# Designing a minibinder for FlgN

The target is the FlgN protein from Desulfotruncus.

Target sequence: MQLYCDLEQTMQQQYELAALLLEETRKQNRALRKNDLAAINACAAALEQLGLKMSEIDKNREKITGQLTERLNLPPDAKLTAIAARAPEDLSLRLLHLRREIRRSLEELKEQVEFNSLLTRNALRFNNTVLGIFRQAAGATYGNSGQVKDGAGFAASFNKSV

Starting binder: MKKKKEIEKLFKEVFKELKKKYKKYKKAAKKGGGGSKFTYILLRAILVDLDLELLLIRSRRRDGDDDPGYEAELEEILRRVYPQF

Co-folded model of the target and the binder:
């Protein structure tokens, strides 16, 4: 019973952090759209700190989950649905509700992070394209590949490995 | 799971290269390079997005019932960082 209450509390903290992350990624999106460099930097710093806190909450949940699976004689990789099924009905329903809310929040966060990443990569590519045009005019781009220096290690490694 | 380890290794290499570029442009921006300031801030933003995407893969898998997409999600992140255009 105590471990289940600890799990619920940790999942509530996880949900709260996901909401803070989502709000901050929305601020980052607005900053990216405005080309507000100072705001982009401030949001990146805030997201770094929130990400660290979320990682710590994840580790704590992992610890509590491991204690529950051991005590319940469940596999160490048992999912929350299996763990919650062993709890009293009221607590089980609250845990499964939290699971749904966290999943929804993390999906929204994933979509926002992907959108922000697209905007950031496009901004970087536009800037590098301008610089690349000047380098091509000066003959810095070689006949084989125009990105040999910057992407050569990754491209070569990726092609060989895959 | 050989393919999984190869993808993870490639991701670490990409992350390492991005960090190296971030530090380079941050250092250049301190010396008064205006374009370097723009670049290092956007590299910082990319690095934080990658950290969050990794965190999200782990967190979503914990609450998900199925995990067929770990390697695919990681490959998708790599493709976004290393565009084909």
């Amino acid at each position: 019973m105590q471990l289940y209450c600890d799990l619920e509390q940790t999942m509530q903290q996880q949900y709260e952090l996901a909401a803070l992350l989502l709000e901050e990624t929305r601020k980052q999106n607005r900053a990216l759209r405005k080309n507000d460099l100072a705001a982009i930097n401030a949001c990146a710093a805030a997201l770094e700190q929130l990400g660290l806190k979320m990682s710590e909450i994840d580790k704590n949940r992992e610890k509590i989950t491991g204690q529950l699976t051991e005590r319940l004689n469940l596999p160490p990789d048992a999912k929350l649905t299996a763990i919650a099924a062993r709890a009293p009905e009221d607590l089980s329903l609250r845990l499964l509700h939290l699971r749904r809310e966290i999943r929804r929040s993390l999906e929204e966060l994933k979509e926002q992070v992907e959108f922000n990443s697209l905007l950031t990569r496009n901004a970087l590519r536009f800037n590098n394209t301008v610089l690349g045009i000047f380098r091509q005019a000066a003959g810095a781009t070689y006949g084989n590949s125009g990105q040999v220096k910057d992407g050569a290690g990754f491209a070569a490694s990726f092609n060989k490995s895959v | 799971m050989k393919k999984k380890k190869e993808i993870e290794k490639l991701f670490k290499e990409v992350f390492k290269e991005l960090k190296k570029k971030y530090k380079k442009y941050k250092k250049a921006a301190k010396k008064g390079g205006g374009g370097s300031k723009f670049t290092y801030i956007l590299l910082r933003a990319i690095l934080v997005d990658l950290d969050l995407e990794l965190l999200l893969i782990r967190s979503r898998r914990r609450d998900g019932d199925d995990d067929p997409g770990y390697e695919a999600e990681l490959e998708e992140i790599l493709r976004r960082v290393y565009p084909q255009f």

All structures and binding effects described here are computed predictions, not measurements.

## 1. E6→T and F85→D

Neither E6, in the binder's first helix, nor its terminal F85 touches the target steadily. With both replaced, binding is presumably maintained. D85 makes a backbone hydrogen bond with target S157, to no apparent benefit, and the starting design remains the current lead.

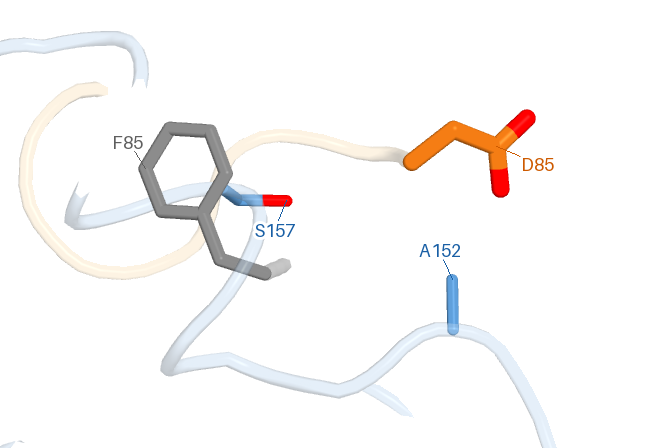
F85→D with target A152 and S157; the old side chain is gray, the new one orange and target residues blue. These views use one predicted model apiece and draw its polar contacts as dashes; only those that persist from model to model count as bonds in the text.

## 2. E6→D, F38→Y and F85→S

Of these, only F38, in helix 2, contacts the target, at L37 and N127. Next to the current lead, this mutant is predicted to bind equally well. Y38 keeps target L37 and hydrogen-bonds to the A123 backbone, but the binder shifts and loses contacts farther along the helix, perhaps cancelling any gain.

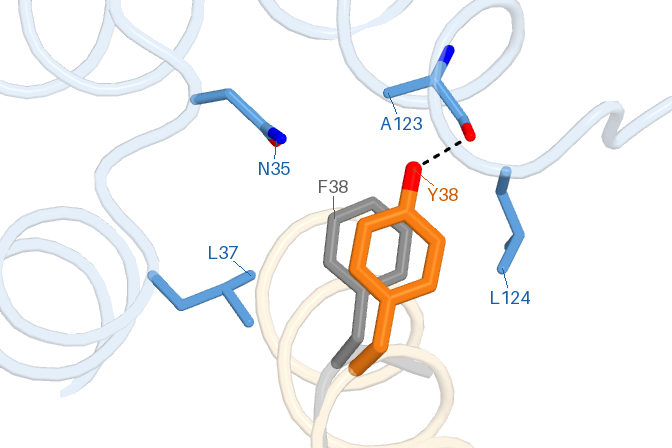
F38→Y with target L37, A123 and L124.

## 3. S59→F and R62→Y

Binder S59 hydrogen-bonds to target D58, while loop residue R62 forms a salt bridge with D58 beside the like-charged target R61. The modelled mutant complex appears as stable as the current lead's. F59 meets target Q14, I102 and L106, and Y62 hydrogen-bonds to target E62, plausibly compensating for the lost D58 bonds.

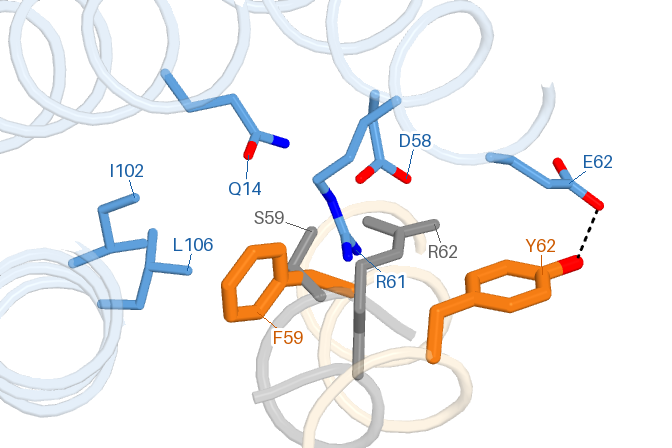
S59→F and R62→Y with target Q14, D58, R61, E62, I102 and L106.

## 4. L10→E, L52→I and R62→Y

Binder L10 has no steady partner, L52 touches target V113, and R62 lies against target D58 and R61. Binding is expected to be neither stronger nor weaker. In a shifted complex, E10 reaches target T141 and I52 adds target L47 and L109, but Y62 only grazes the surface.

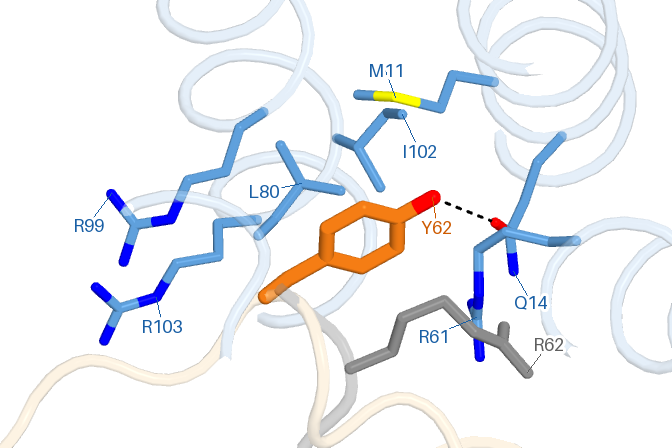
R62→Y with target Q14, R61, L80 and I102.

## 5. E6→L and F85→L

Leucine replaces two residues without steady target contacts. Versus the current lead, the model suggests an equally good binder. L6 rests on target T141 and Y142 while L85 stays free, so this extra packing seems to count for little.

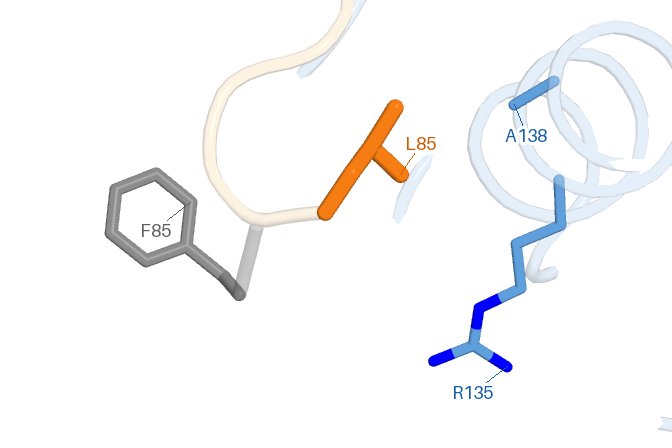
F85→L with target R135 and A138.

## 6. E6→D, L56→Q and P83→I

Binder L56 sits against target L106, L109 and K110; the other two lack steady partners. With these replacements, predicted binding is maintained. Q56 retains target L106 and K110, suggesting that a polar side chain of similar length can serve here.

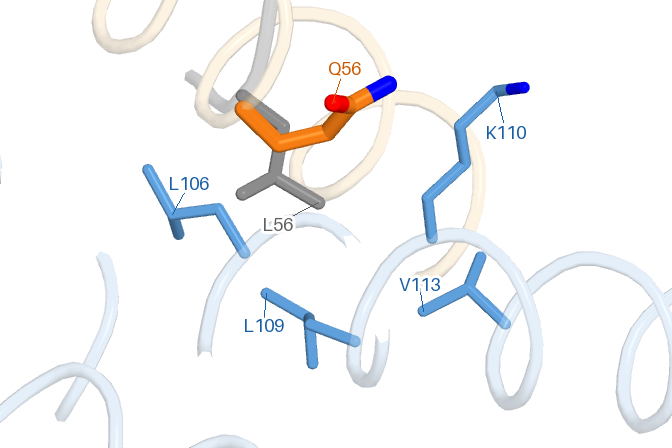
L56→Q with target L106, L109 and K110.

## 7. A45→Y and D63→R

Binder A45 lightly brushes target Q28, I40, A44 and T120. D63 forms a salt bridge with target R61 and contacts R99 and R103. Next to the current lead, this mutant is predicted to bind worse.

Y45 presses on target Q28, A44 and T120, the binder shifts, and its D49 and L52 lose target V113. R63 places a positive charge beside target R61. Crowding and repulsion are both plausible causes.

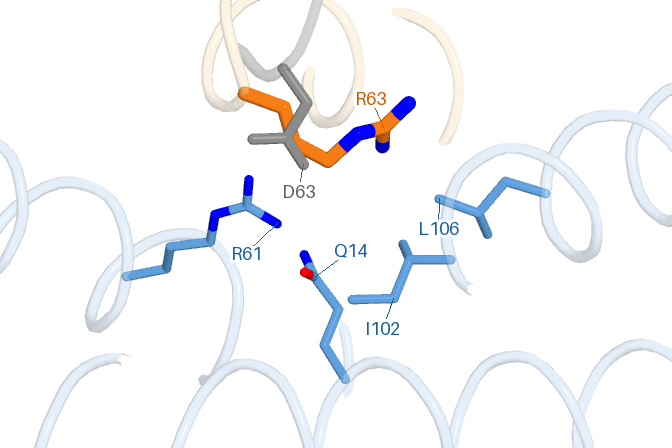
D63→R with target Q14, R61, I102 and L106.

## 8. F38→I, D49→L and R58→Q

Binder F38 touches target L37 and N127, D49 touches target V113 and S117, and R58 has no steady partner. The computed complex appears as stable as the current lead's. The binder shifts, I38 keeps only target L37, and L49 adds target N116. Making position 49 hydrophobic brings no evident gain in this combination.

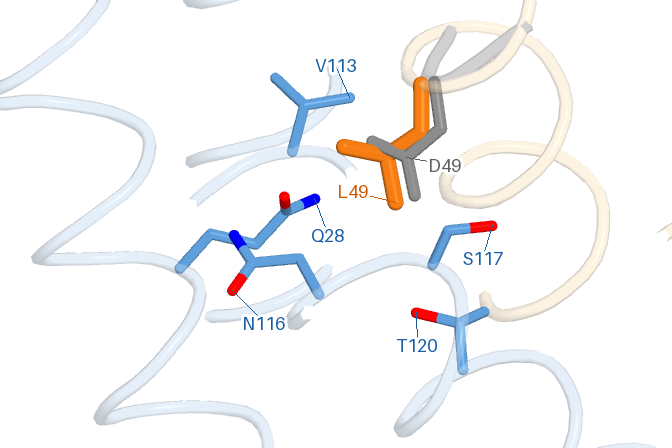
D49→L with target V113, N116 and S117.

## 9. A45→I and R62→L

Binder A45 skims the target around Q28 and T120, and R62 pairs with target D58. There is reason to expect weaker binding from this mutant. I45 contacts target Q28, I40 and T120, while L62 touches target D58, R61 and E62 without a salt bridge. Both mutants that enlarge A45 fare worse, suggesting limited room, though neither isolates that replacement.

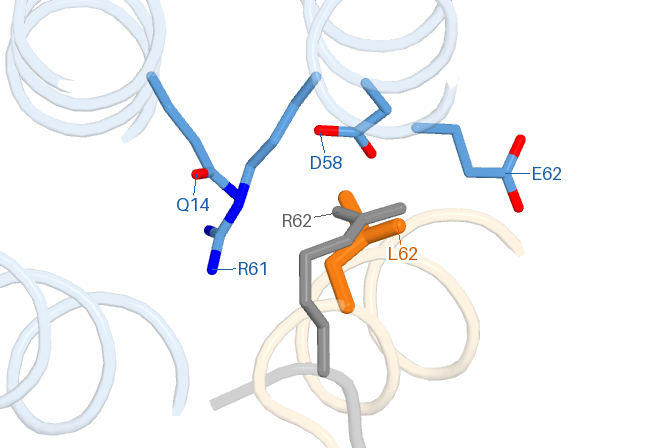
R62→L with target D58, R61 and E62.

## 10. E6→V, K21→R and R44→N

Of these, only R44 engages the target, notably through a hydrogen bond to N41 and a salt bridge to E48. The mutant is predicted to be as good a binder as the current lead. N44 loses both bonds, while V6 reaches target Y142 and R21 meets target I133 and Q136, possibly offsetting the loss.

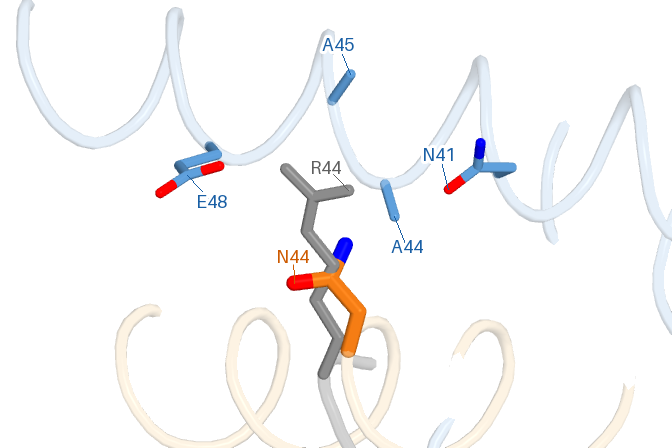
R44→N with target N41, A44, A45 and E48.

## 11. G34→K, D49→Q and Q84→D

Binder D49 lies against target V113 and S117, while G34 and Q84 have no steady partners. With these replacements, predicted binding is enhanced, and the mutant becomes the current lead, carrying all three forward.

Q49 hydrogen-bonds to target Q28 and T120 and touches V113 and N116. Its amide can donate hydrogen bonds, unlike the side chains of aspartate and leucine. D84, in helix 3, forms salt bridges with target R121 and R125, and K34 stays free. Better polar and charge pairing probably explains the gain, but no single replacement can be credited.

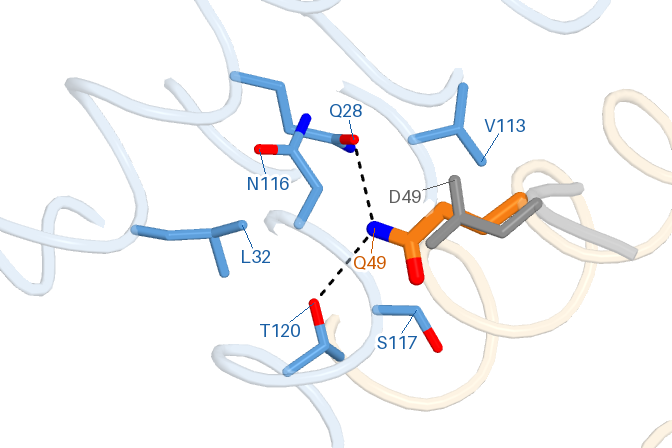
D49→Q with target Q28, V113, N116 and T120.

## 12. K9→L and L78→N

In the new lead, K9 has no steady partner and L78 touches target F158. This mutant is predicted to bind equally well. Neither new residue holds a target contact, though binder Y82 gains target Y142, so the L78 contact seems replaceable.

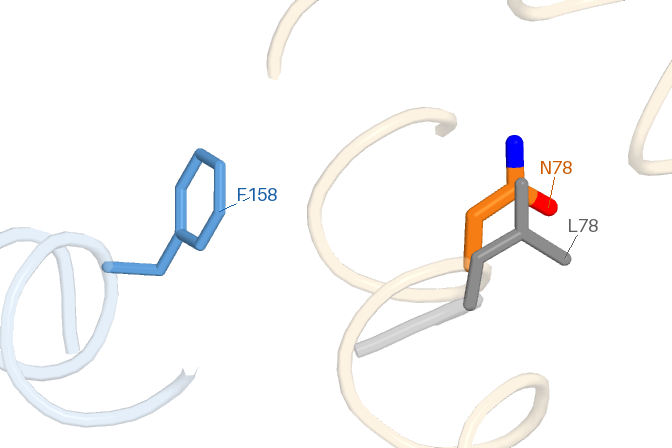
L78→N with target F158.

## 13. E13→D and L55→I

Binder E13 lacks a steady contact, and L55 rests on target M54 and S55. The modelled complex appears as stable as that of the current lead, which is retained. D13 stays free and I55 covers target G51 and M54, apparently doing the same job as its isomer.

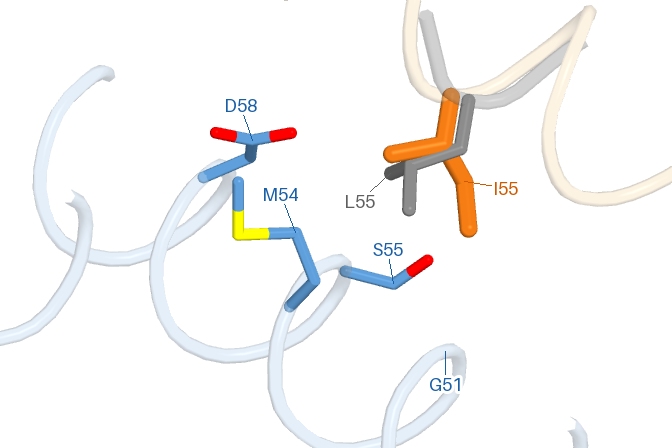
L55→I with target G51, M54 and S55.

## 14. R58→K and R62→F

Binder R58 grazes target S55. R62 hydrogen-bonds to the backbone of target D58 and sits beside the positive target R61. There is reason to expect stronger binding, and both replacements join the current lead.

K58 makes no steady contact. F62 settles among target Q14, R61, R99, I102, R103 and L106, and neighboring D63 gains a backbone hydrogen bond with target L80. The ring probably relieves repulsion while covering nonpolar surface, including the arginines' carbon chains. Tyrosine and leucine also remove the charge, but in their mutants they neither settled here nor brought a gain, so fit likely matters.

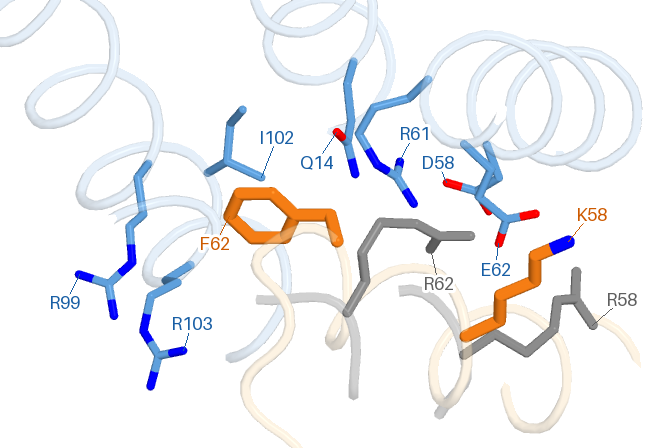
R58→K and R62→F with target Q14, R61, R99, I102 and R103.

## 15. I46→L and L55→F

Binder I46 contacts target T120 and R121, and L55 contacts target G51, M54 and S55. Versus the current lead, this mutant is predicted to be the weaker binder. L46 keeps only target R121, and F55 meets target M54 and D58. The binder shifts, and its S59 loses the hydrogen bond to target D58. Altered branching or added bulk may disturb the seating of helix 2.

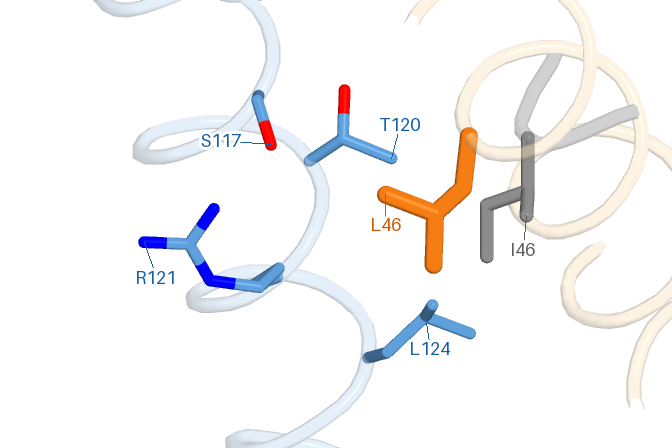
I46→L with target S117, T120, R121 and L124.

## 16. T39→K, F62→R and D84→Q

Binder T39 brushes target L124, F62 occupies the site around target I102, and D84 pairs with target R121 and R125. With these replacements, predicted binding is reduced. K39 and Q84 scarcely reach the target, and R62 returns to target D58 and the like-charged R61. Losing the ring's packing and the D84 salt bridges is the likely cause, though their shares cannot be separated.

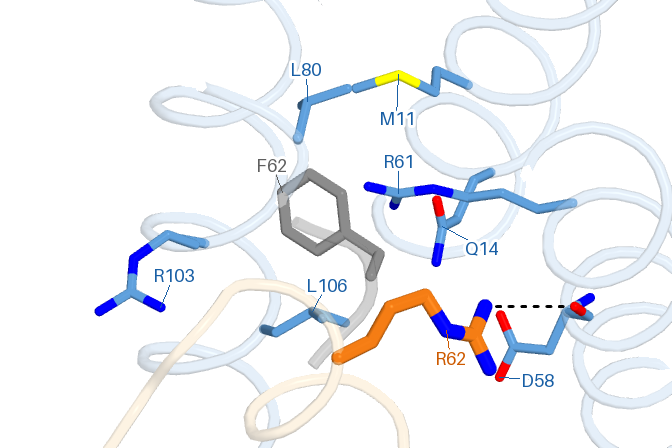
F62→R with target Q14, D58, R61 and L106.

## What the predictions favor

The best design is mutant 14, carrying G34→K, D49→Q, R58→K, R62→F and Q84→D. It is predicted to bind far better than the starting design, and its interface is modelled with confidence.

Final binder: MKKKKEIEKLFKEVFKELKKKYKKYKKAAKKGGKGSKFTYILLRAILVQLDLELLLIKSRRFDGDDDPGYEAELEEILRRVYPDF

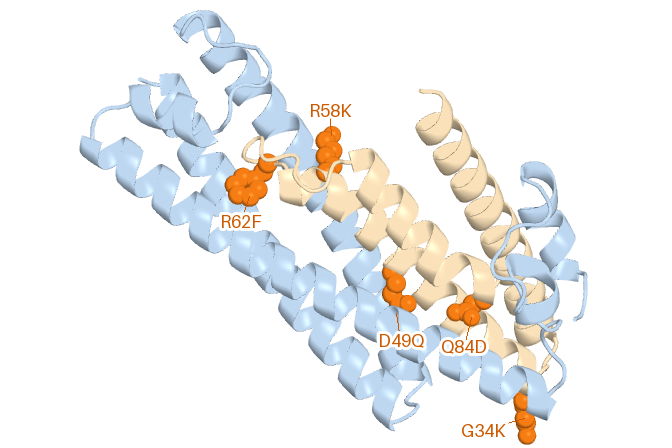
The final complex, with the target pale blue, the binder pale orange and side chains that differ from the start as orange spheres.

Binder helix 2 carries most of the interface through hydrophobic F38, I41, L42, I46, V48, L52, L55 and L56. Alongside them, R44, S59 and R60 pair with target E48, D58 and E107, although mutants replacing R44 or S59 hold their ground.

The predictions favor adding an amide at binder position 49 for target Q28 and T120, a nonpolar aromatic ring at 62 for the site around target I102 and L106, and acidic side chains at 63 and 84 facing the target's arginines. They disfavor mutants with bulk at 45, positive charge at 62 or 63, or leucine at 46 combined with phenylalanine at 55. Each preference is inferred from replacements made in combination.